Edits to a helical minibinder against a thermonuclease family protein

The starting design was an 87-residue minibinder that rested its second and third helices against a thermonuclease family protein from an Actinomycetota bacterium. All structures and binding effects described here came from computation rather than measurement.

Target sequence: MRHLILSILTAALTLSITPSHANITITSITDGDTIKLSDGTSIRLLQIDSPELRGNECYATEAQKALAKLINRSGKISLTTDPNLDEVDRYGRLLRYLFIGKRNINLEMVRIGAAAPYFYRSERGSYADKFLKAAQIARTNNRGLWSACPNAKLDPNRALATN

Starting design: MTEQEKFDEFLEKMFDIAVEIYEGREGKNLSDVEVEDIAMDAAIEARKEVYPNSSIDTPEEMNAFEDLLEDALFEFIKRFDKMLAEE

Folding the sequences together gives this model.
């Protein structure tokens, strides 16, 4: 708990827009690749794709819970763009890598088998090779969706389908 | 010591530390996230001992460390899963 998460509620605030993460918090986890911030902004995790909750896809609930555990760790929240990729998608979601401290959460979701690399329009960001290597290791070691979902395929040029 | 011998030492130290972390836990049923946390923590400590002149302070340094971690994970996960299954 967090009874002293007073800083979260002070977000009803003036326009004190700080680049510090003290005033912006993650308020919900829509699924394993999408979160919402305290200011209402939707963040889509760059270059990964997780099973869809709305489609009741295999491992979707588990991926959402995994993301919740990963971001509930202590550490500074950072959201970064990729200079080689769009910063906003056609739905108005911000396209970001999510860091807690020095840990890249997009990468950790792939490493534990809760998401797979997805390179929209075959565009490769700065972590593309790491995402592919992490996915191959996760699949070889039967982590997460790779053991739970026999129909899942590793193909970064197609959206992940686990059913 | 060759680079391969240092990597082998890193992997052995990482595994030993991971087992120590696991044995000290109250809860022994590990989620994938908990295995990830144990592996990361163990690798960070093993790095300090085997590669003492390295650091993980900058994005580039963290990037290089993540390459080392991923090289170790193939064998580490196999060994760690086997250890867990024997518990």
């Amino acid at each position: 708990m967090r009874h002293l998460i007073l800083s979260i509620l002070t977000a009803a605030l003036t326009l004190s827009i700080t680049p510090s993460h003290a005033n912006i918090t993650i308020t919900s986890i829509t699924d394993g690749d999408t979160i919402k911030l305290s200011d209402g902004t939707s963040i889509r995790l760059l270059q990964i794709d997780s099973p869809e909750l709305r489609g009741n896809e295999c491992y979707a609930t588990e991926a959402q819970k995994a993301l919740a555990k990963l971001i509930n760790r202590s550490g500074k929240i950072s959201l970064t763009t990729d200079p080689n990729l769009d910063e906003v998608d056609r739905y108005g979601r911000l396209l970001r890598y999510l860091f807690i401290g020095k840990r890249n959460i997009n990468l950790e979701m792939v490493r534990i088998g809760a998401a797979a690399p997805y390179f929209y329009r075959s565009e490769r960001g700065s972590y593309a090779d790491k995402f592919l290597k992490a996915a191959q290791i996760a699949r070889t070691n039967n982590r997460g969706l790779w053991s739970a979902c026999p129909n899942a395929k590793l193909d970064p040029n197609r959206a992940l389908a686990t059913n | 010591m060759t680079e391969q011998e240092k990597f082998d030492e890193f992997l052995e130290k990482m595994f030993d530390i991971a087992v120590e972390i696991y044995e000290g836990r109250e809860g022994k049923n590990l989620s994938d996230v908990e295995v990830e946390d144990i592996a990361m923590d163990a690798a960070i400590e093993a790095r300090k001992e085997v590669y003492p002149n390295s650091s993980i302070d900058t994005p580039e340094e963290m990037n290089a460390f993540e390459d080392l971690l991923e090289d170790a994970l193939f064998e580490f996960i196999k060994r760690f899963d086997k250890m867990l299954a024997e518990e």

The site was rich in lysine and arginine. On binder helix 2, D32 hydrogen-bonded to target Y59, V33 packed against target A66, K69 and L70, and D37 formed salt bridges with target R73 and R103. On helix 3, D67 and D71 paired with target K130 and K133, respectively. Each new design was made from the best one so far, called the reference, and compared with it. All edited positions are the binder's.

The first design changed M to T at position 40, where the helix 2 methionine packed against target R103. According to the prediction, this made the binder much worse at holding the target, and the edit was dropped. T40 still touched R103, but a short, branched side chain probably covered less of the arginine and suited the helix less well.

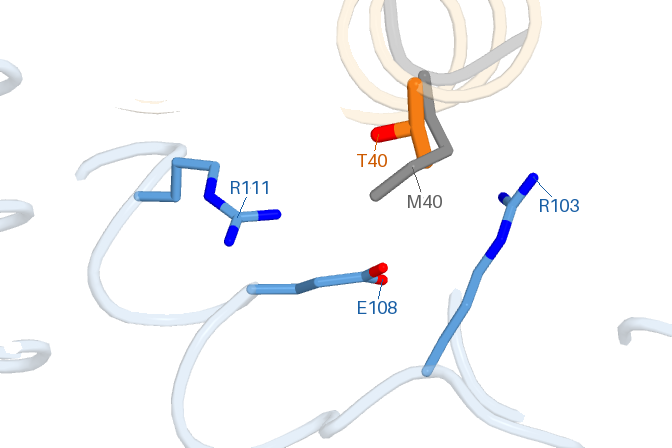
M to T at position 40 near target R103, E108 and R111, with the old side chain in gray, the new one in orange and target residues in blue. Dashes in these pictures mark polar contacts in a single prediction; some don't hold up in repeat predictions, and the text doesn't count them.

The next design changed I to Y at position 77 in helix 3, where isoleucine lay against target N141 and R143. The computed call was an improvement, and this design became the reference. Y77 kept those contacts and also reached target I137. The larger ring likely covered that hydrophobic side chain while remaining compatible with its polar neighbors.

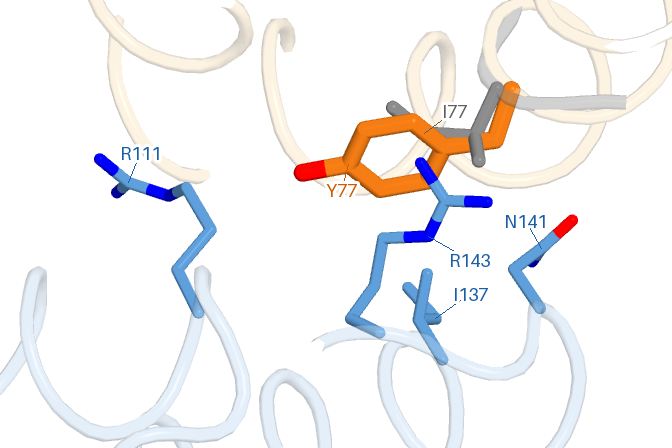
I to Y at position 77 near target R111, I137, N141 and R143, with the earlier binder laid onto the new pose.

Changing E to L at position 70 replaced a helix 3 glutamate that paired with target R111 and packed against target K133. Checked in silico, this looked like a large downgrade, and it was not kept. The binder adopted a different pose, with the new leucine against target L70 and E108. Losing the salt bridge may have unsettled the original arrangement in this sequence.

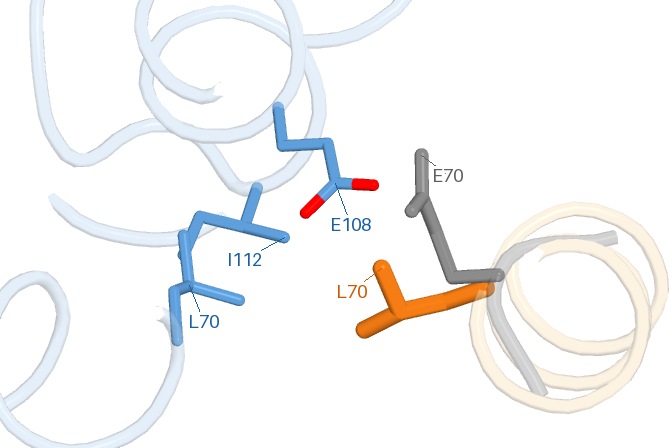
E to L at position 70 near target L70, E108 and I112, with the earlier binder laid onto the new pose.

The edit G to Q at position 24 fell in helix 1, where glycine made no lasting contact with the target. Predicted binding was equivalent to that of the reference, which was retained. Q24 also stayed off the interface. Elsewhere, binder D37 came near the like charge of target E108, without evident cost.

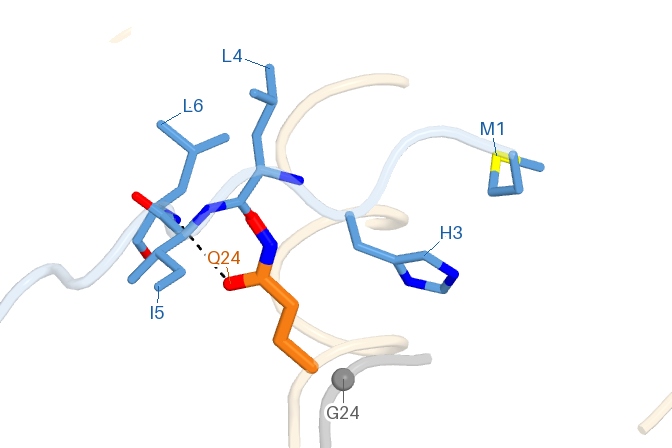
G to Q at position 24 with target M1, H3, L4, I5 and L6.

Another helix 1 design changed I to Q at position 21, which likewise had no consistent target contact. The prediction made this binder worse at holding the target, and the edit was discarded. Q21 gained no contact, so the interface did not explain the result. A polar side chain may have disturbed the binder's own packing.

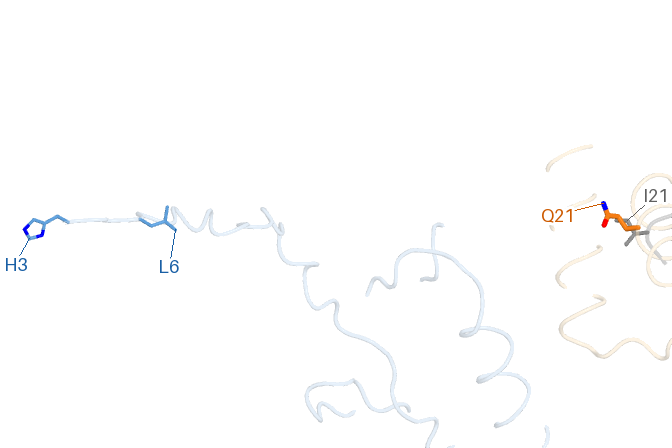
I to Q at position 21 with target H3 and L6.

The neighboring edit, E to A at position 20, removed a glutamate that did not engage the target. The computed call was no difference, and the reference stood. Alanine made no regular contact either, suggesting that this charge mattered little.

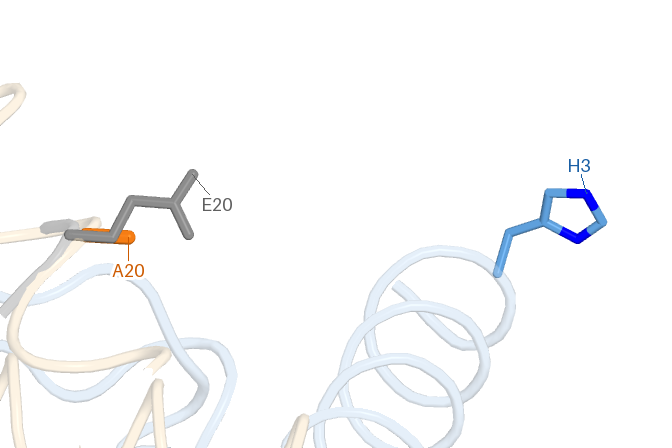
E to A at position 20 with target H3.

Changing E to Q at position 26 neutralized a loop residue with no persistent target contact. In silico, the effect on binding was negligible, and the edit was not adopted. Q26 remained uninvolved, consistent with a tolerant position outside the interface.

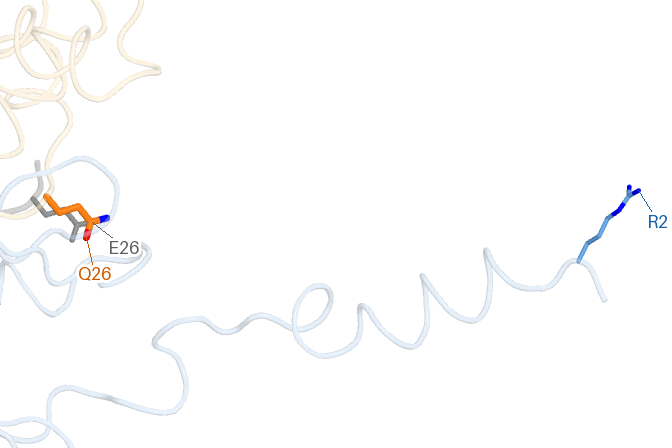
E to Q at position 26 with target R2.

The following design changed L to R at position 69 in helix 3, where leucine only grazed target R111. Predicted binding fell far below that of the reference, which stayed in place. R69 packed against R111, bringing like charges together, and binder N63 lost a hydrogen bond to target K130. Repulsion from the already positive surface was the likely cause.

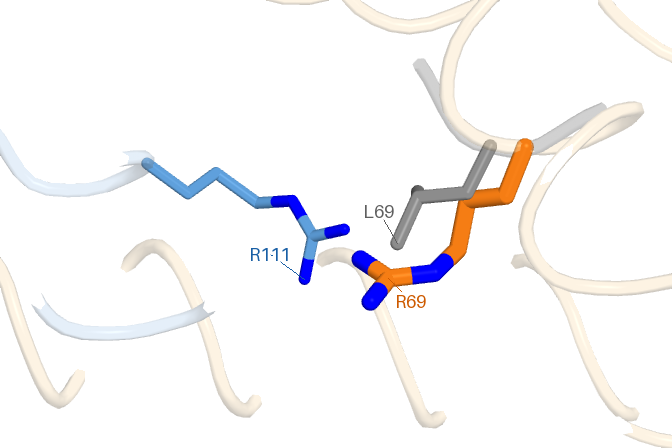
L to R at position 69 beside target R111.

One design combined E to H at position 20 with L to Q at position 73. The glutamate lay off the interface, whereas the helix 3 leucine packed against target R111. According to the prediction, the pair made the binder much worse at holding the target, and neither edit was kept. No reliable pose emerged, so new contacts could not be assigned. The earlier tolerance of alanine at position 20 cast suspicion on the loss of L73, but neither edit was tested alone.

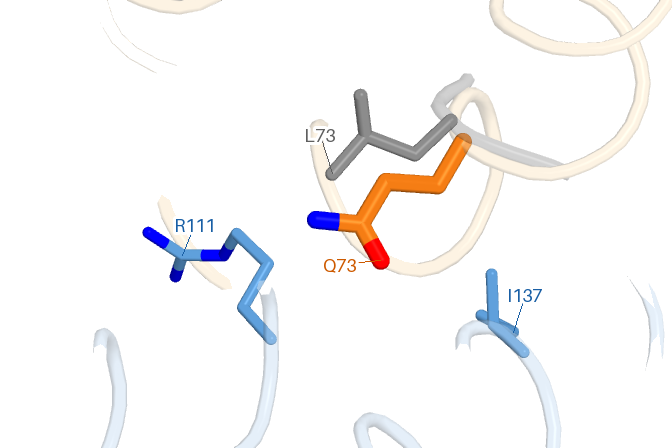
L to Q at position 73 near target R111 and I137, with the variant laid onto the earlier design's pose.

Changing M to F at position 62 replaced a helix 3 methionine that rested on target K102. The computed call was better binding, and this design became the reference, carrying Y77 with it. F62 packed against both K102 and R103 of the target. An aromatic face suits the long stems and positive tips of such residues, which plausibly explained the gain.

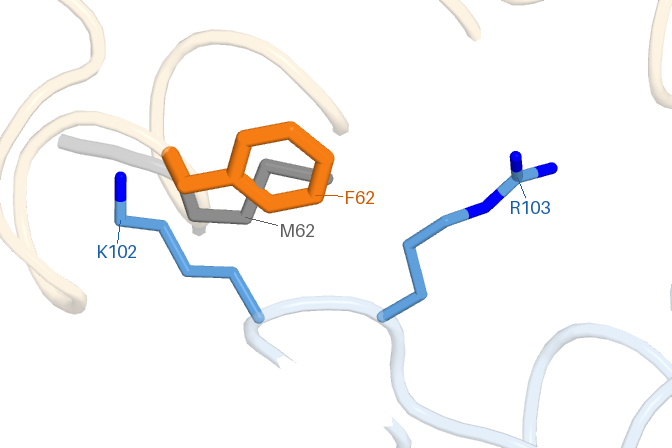
M to F at position 62 beside target K102 and R103.

The next design paired E to N at position 36 with E to L at position 70. Binder E36, in helix 2, packed against target R111 and I112 and formed a salt bridge with R111, but sat close to the like charge of target E108. Binder E70 also paired with R111 and touched target K133 and A134. Checked in silico, the combination looked like an upgrade, and it became the reference.

N36 hydrogen-bonded to both E108 and R111 while still touching I112, and the new leucine packed against target K130, K133, A134 and I137. Binder E66 left E108 and R111 to pack on target L107 and pair with target K130. Binder I56 lost a backbone hydrogen bond to target K102, and binder D37 lay near E108. A neutral amide may have suited the adjacent opposite charges of E108 and R111, allowing the leucine to settle on a nonpolar patch. Leucine at position 70 had fared badly without N36 and F62, so its value appeared to depend on context. N36 was never tested alone.

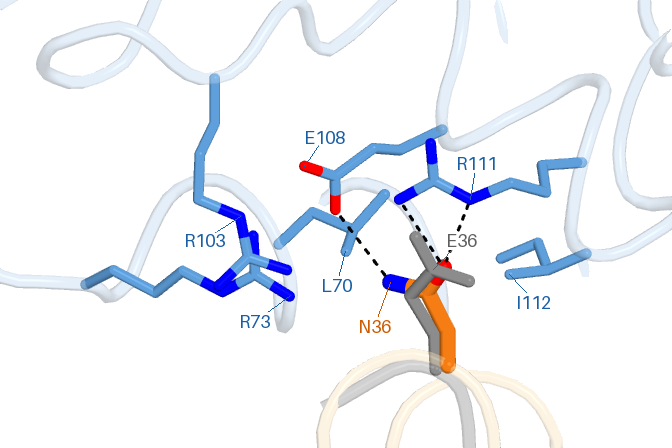
E to N at position 36 among target L70, R73, R103, E108, R111 and I112.

The edit S to D at position 31 altered a loop serine that lightly brushed target K69. Predicted binding matched that of the reference, which was kept. D31 formed a salt bridge with K69, but such pairs at an interface edge may barely repay the cost of displacing water.

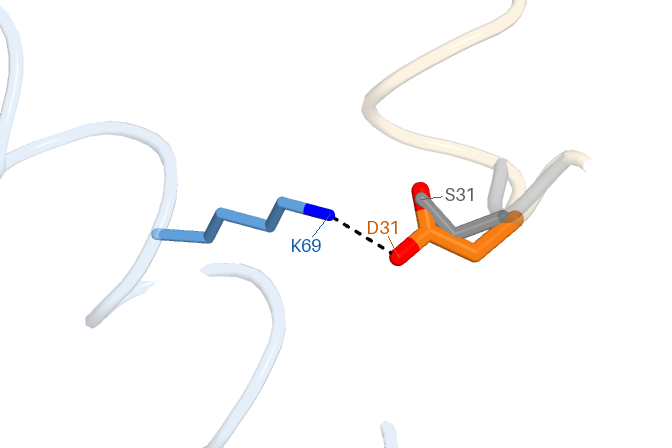
S to D at position 31 beside target K69.

Another design combined T to D at position 58, in a loop, with F to D at position 74, in helix 3. T58 had marginal contact with target K102, as did F74 with target I137 and N141. The prediction left the binder no better or worse at holding the target, and neither edit was carried forward. D58 still only skimmed K102, while D74 packed on I137 and hydrogen-bonded to N141. Binder D32 gained a hydrogen bond to the backbone of target G144, and binder L73 reached I137. These gains may have been small or offset by losing the ring.

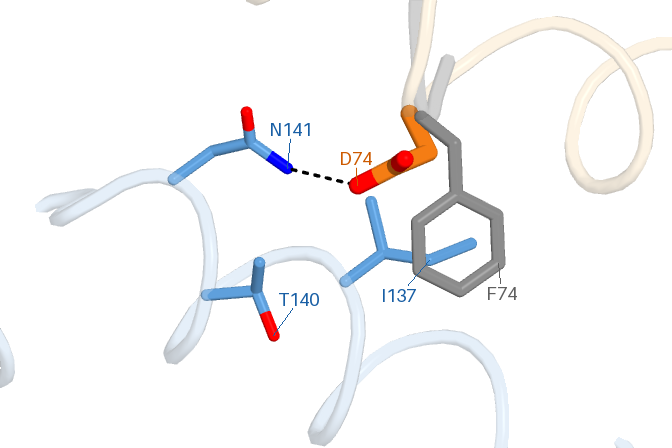
F to D at position 74 near target I137, T140 and N141.

Changing D to R at position 57 reversed the charge of a loop residue that was only just in contact with target K102. The computed call was far worse, and the edit was dropped. R57 hardly touched K102, but the pose shifted and binder E66 lost its contacts with target L107 and K130. Repulsion or a disturbed loop could have been responsible, though the local contacts did not settle this.

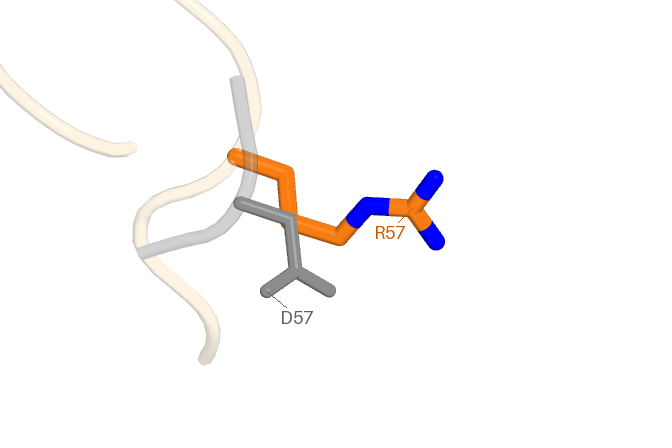
D to R at position 57, with the earlier binder laid onto the new pose and no target residue close enough to be drawn.

The edit N to D at position 63 replaced a helix 3 asparagine that made side-chain and backbone hydrogen bonds with target K130. In silico, binding looked essentially unchanged, and the reference stood. D63 kept the backbone bond and formed a salt bridge with K130. Because binder E66 and D67 already paired with that lysine, more negative charge probably added little.

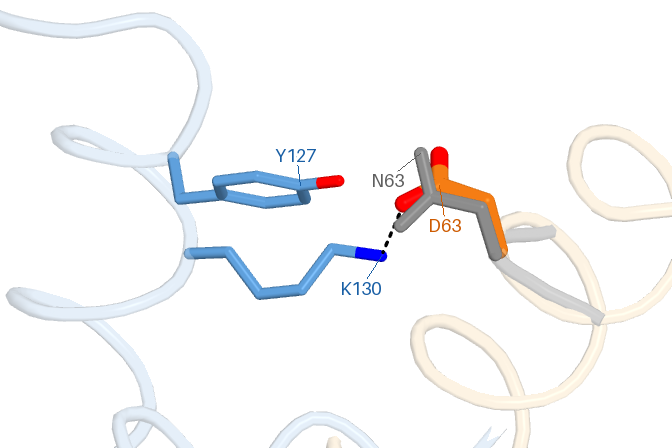
N to D at position 63 near target Y127 and K130.

The best design overall carried four edits: E to N at position 36, M to F at position 62, E to L at position 70 and I to Y at position 77. It was predicted to bind far better than the starting design, with a confidently modelled interface.

Final design: MTEQEKFDEFLEKMFDIAVEIYEGREGKNLSDVEVNDIAMDAAIEARKEVYPNSSIDTPEEFNAFEDLLLDALFEFYKRFDKMLAEE

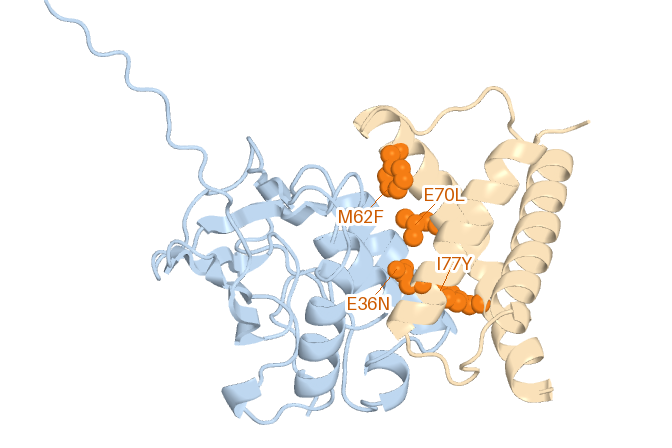
The whole final complex, with the target in pale blue, the binder in pale orange and the side chains that differ from the start as orange spheres.

The predictions favored a binder that covered this basic surface with large, uncharged side chains. They preferred aromatics at position 62, against target K102 and R103, and at position 77, against target I137, N141 and R143. Methionine outperformed threonine at position 40, and L73 on target R111 appeared worth keeping, though less certainly. A neutral amide at position 36, bridging target E108 and R111, was favored together with leucine at position 70, near target A134 and I137.

Around this packing, binder D37, E66, D67, D71 and D81 paired with the target's positive charges, while D32, V33 and N63 supplied hydrogen bonds or packing. Of these, only N63 was varied. Additional salt bridges from positions 31 and 63 brought no predicted benefit. The predictions argued against arginine at position 57 or 69, glutamine in place of I21, and leucine at position 70 without its accompanying edits.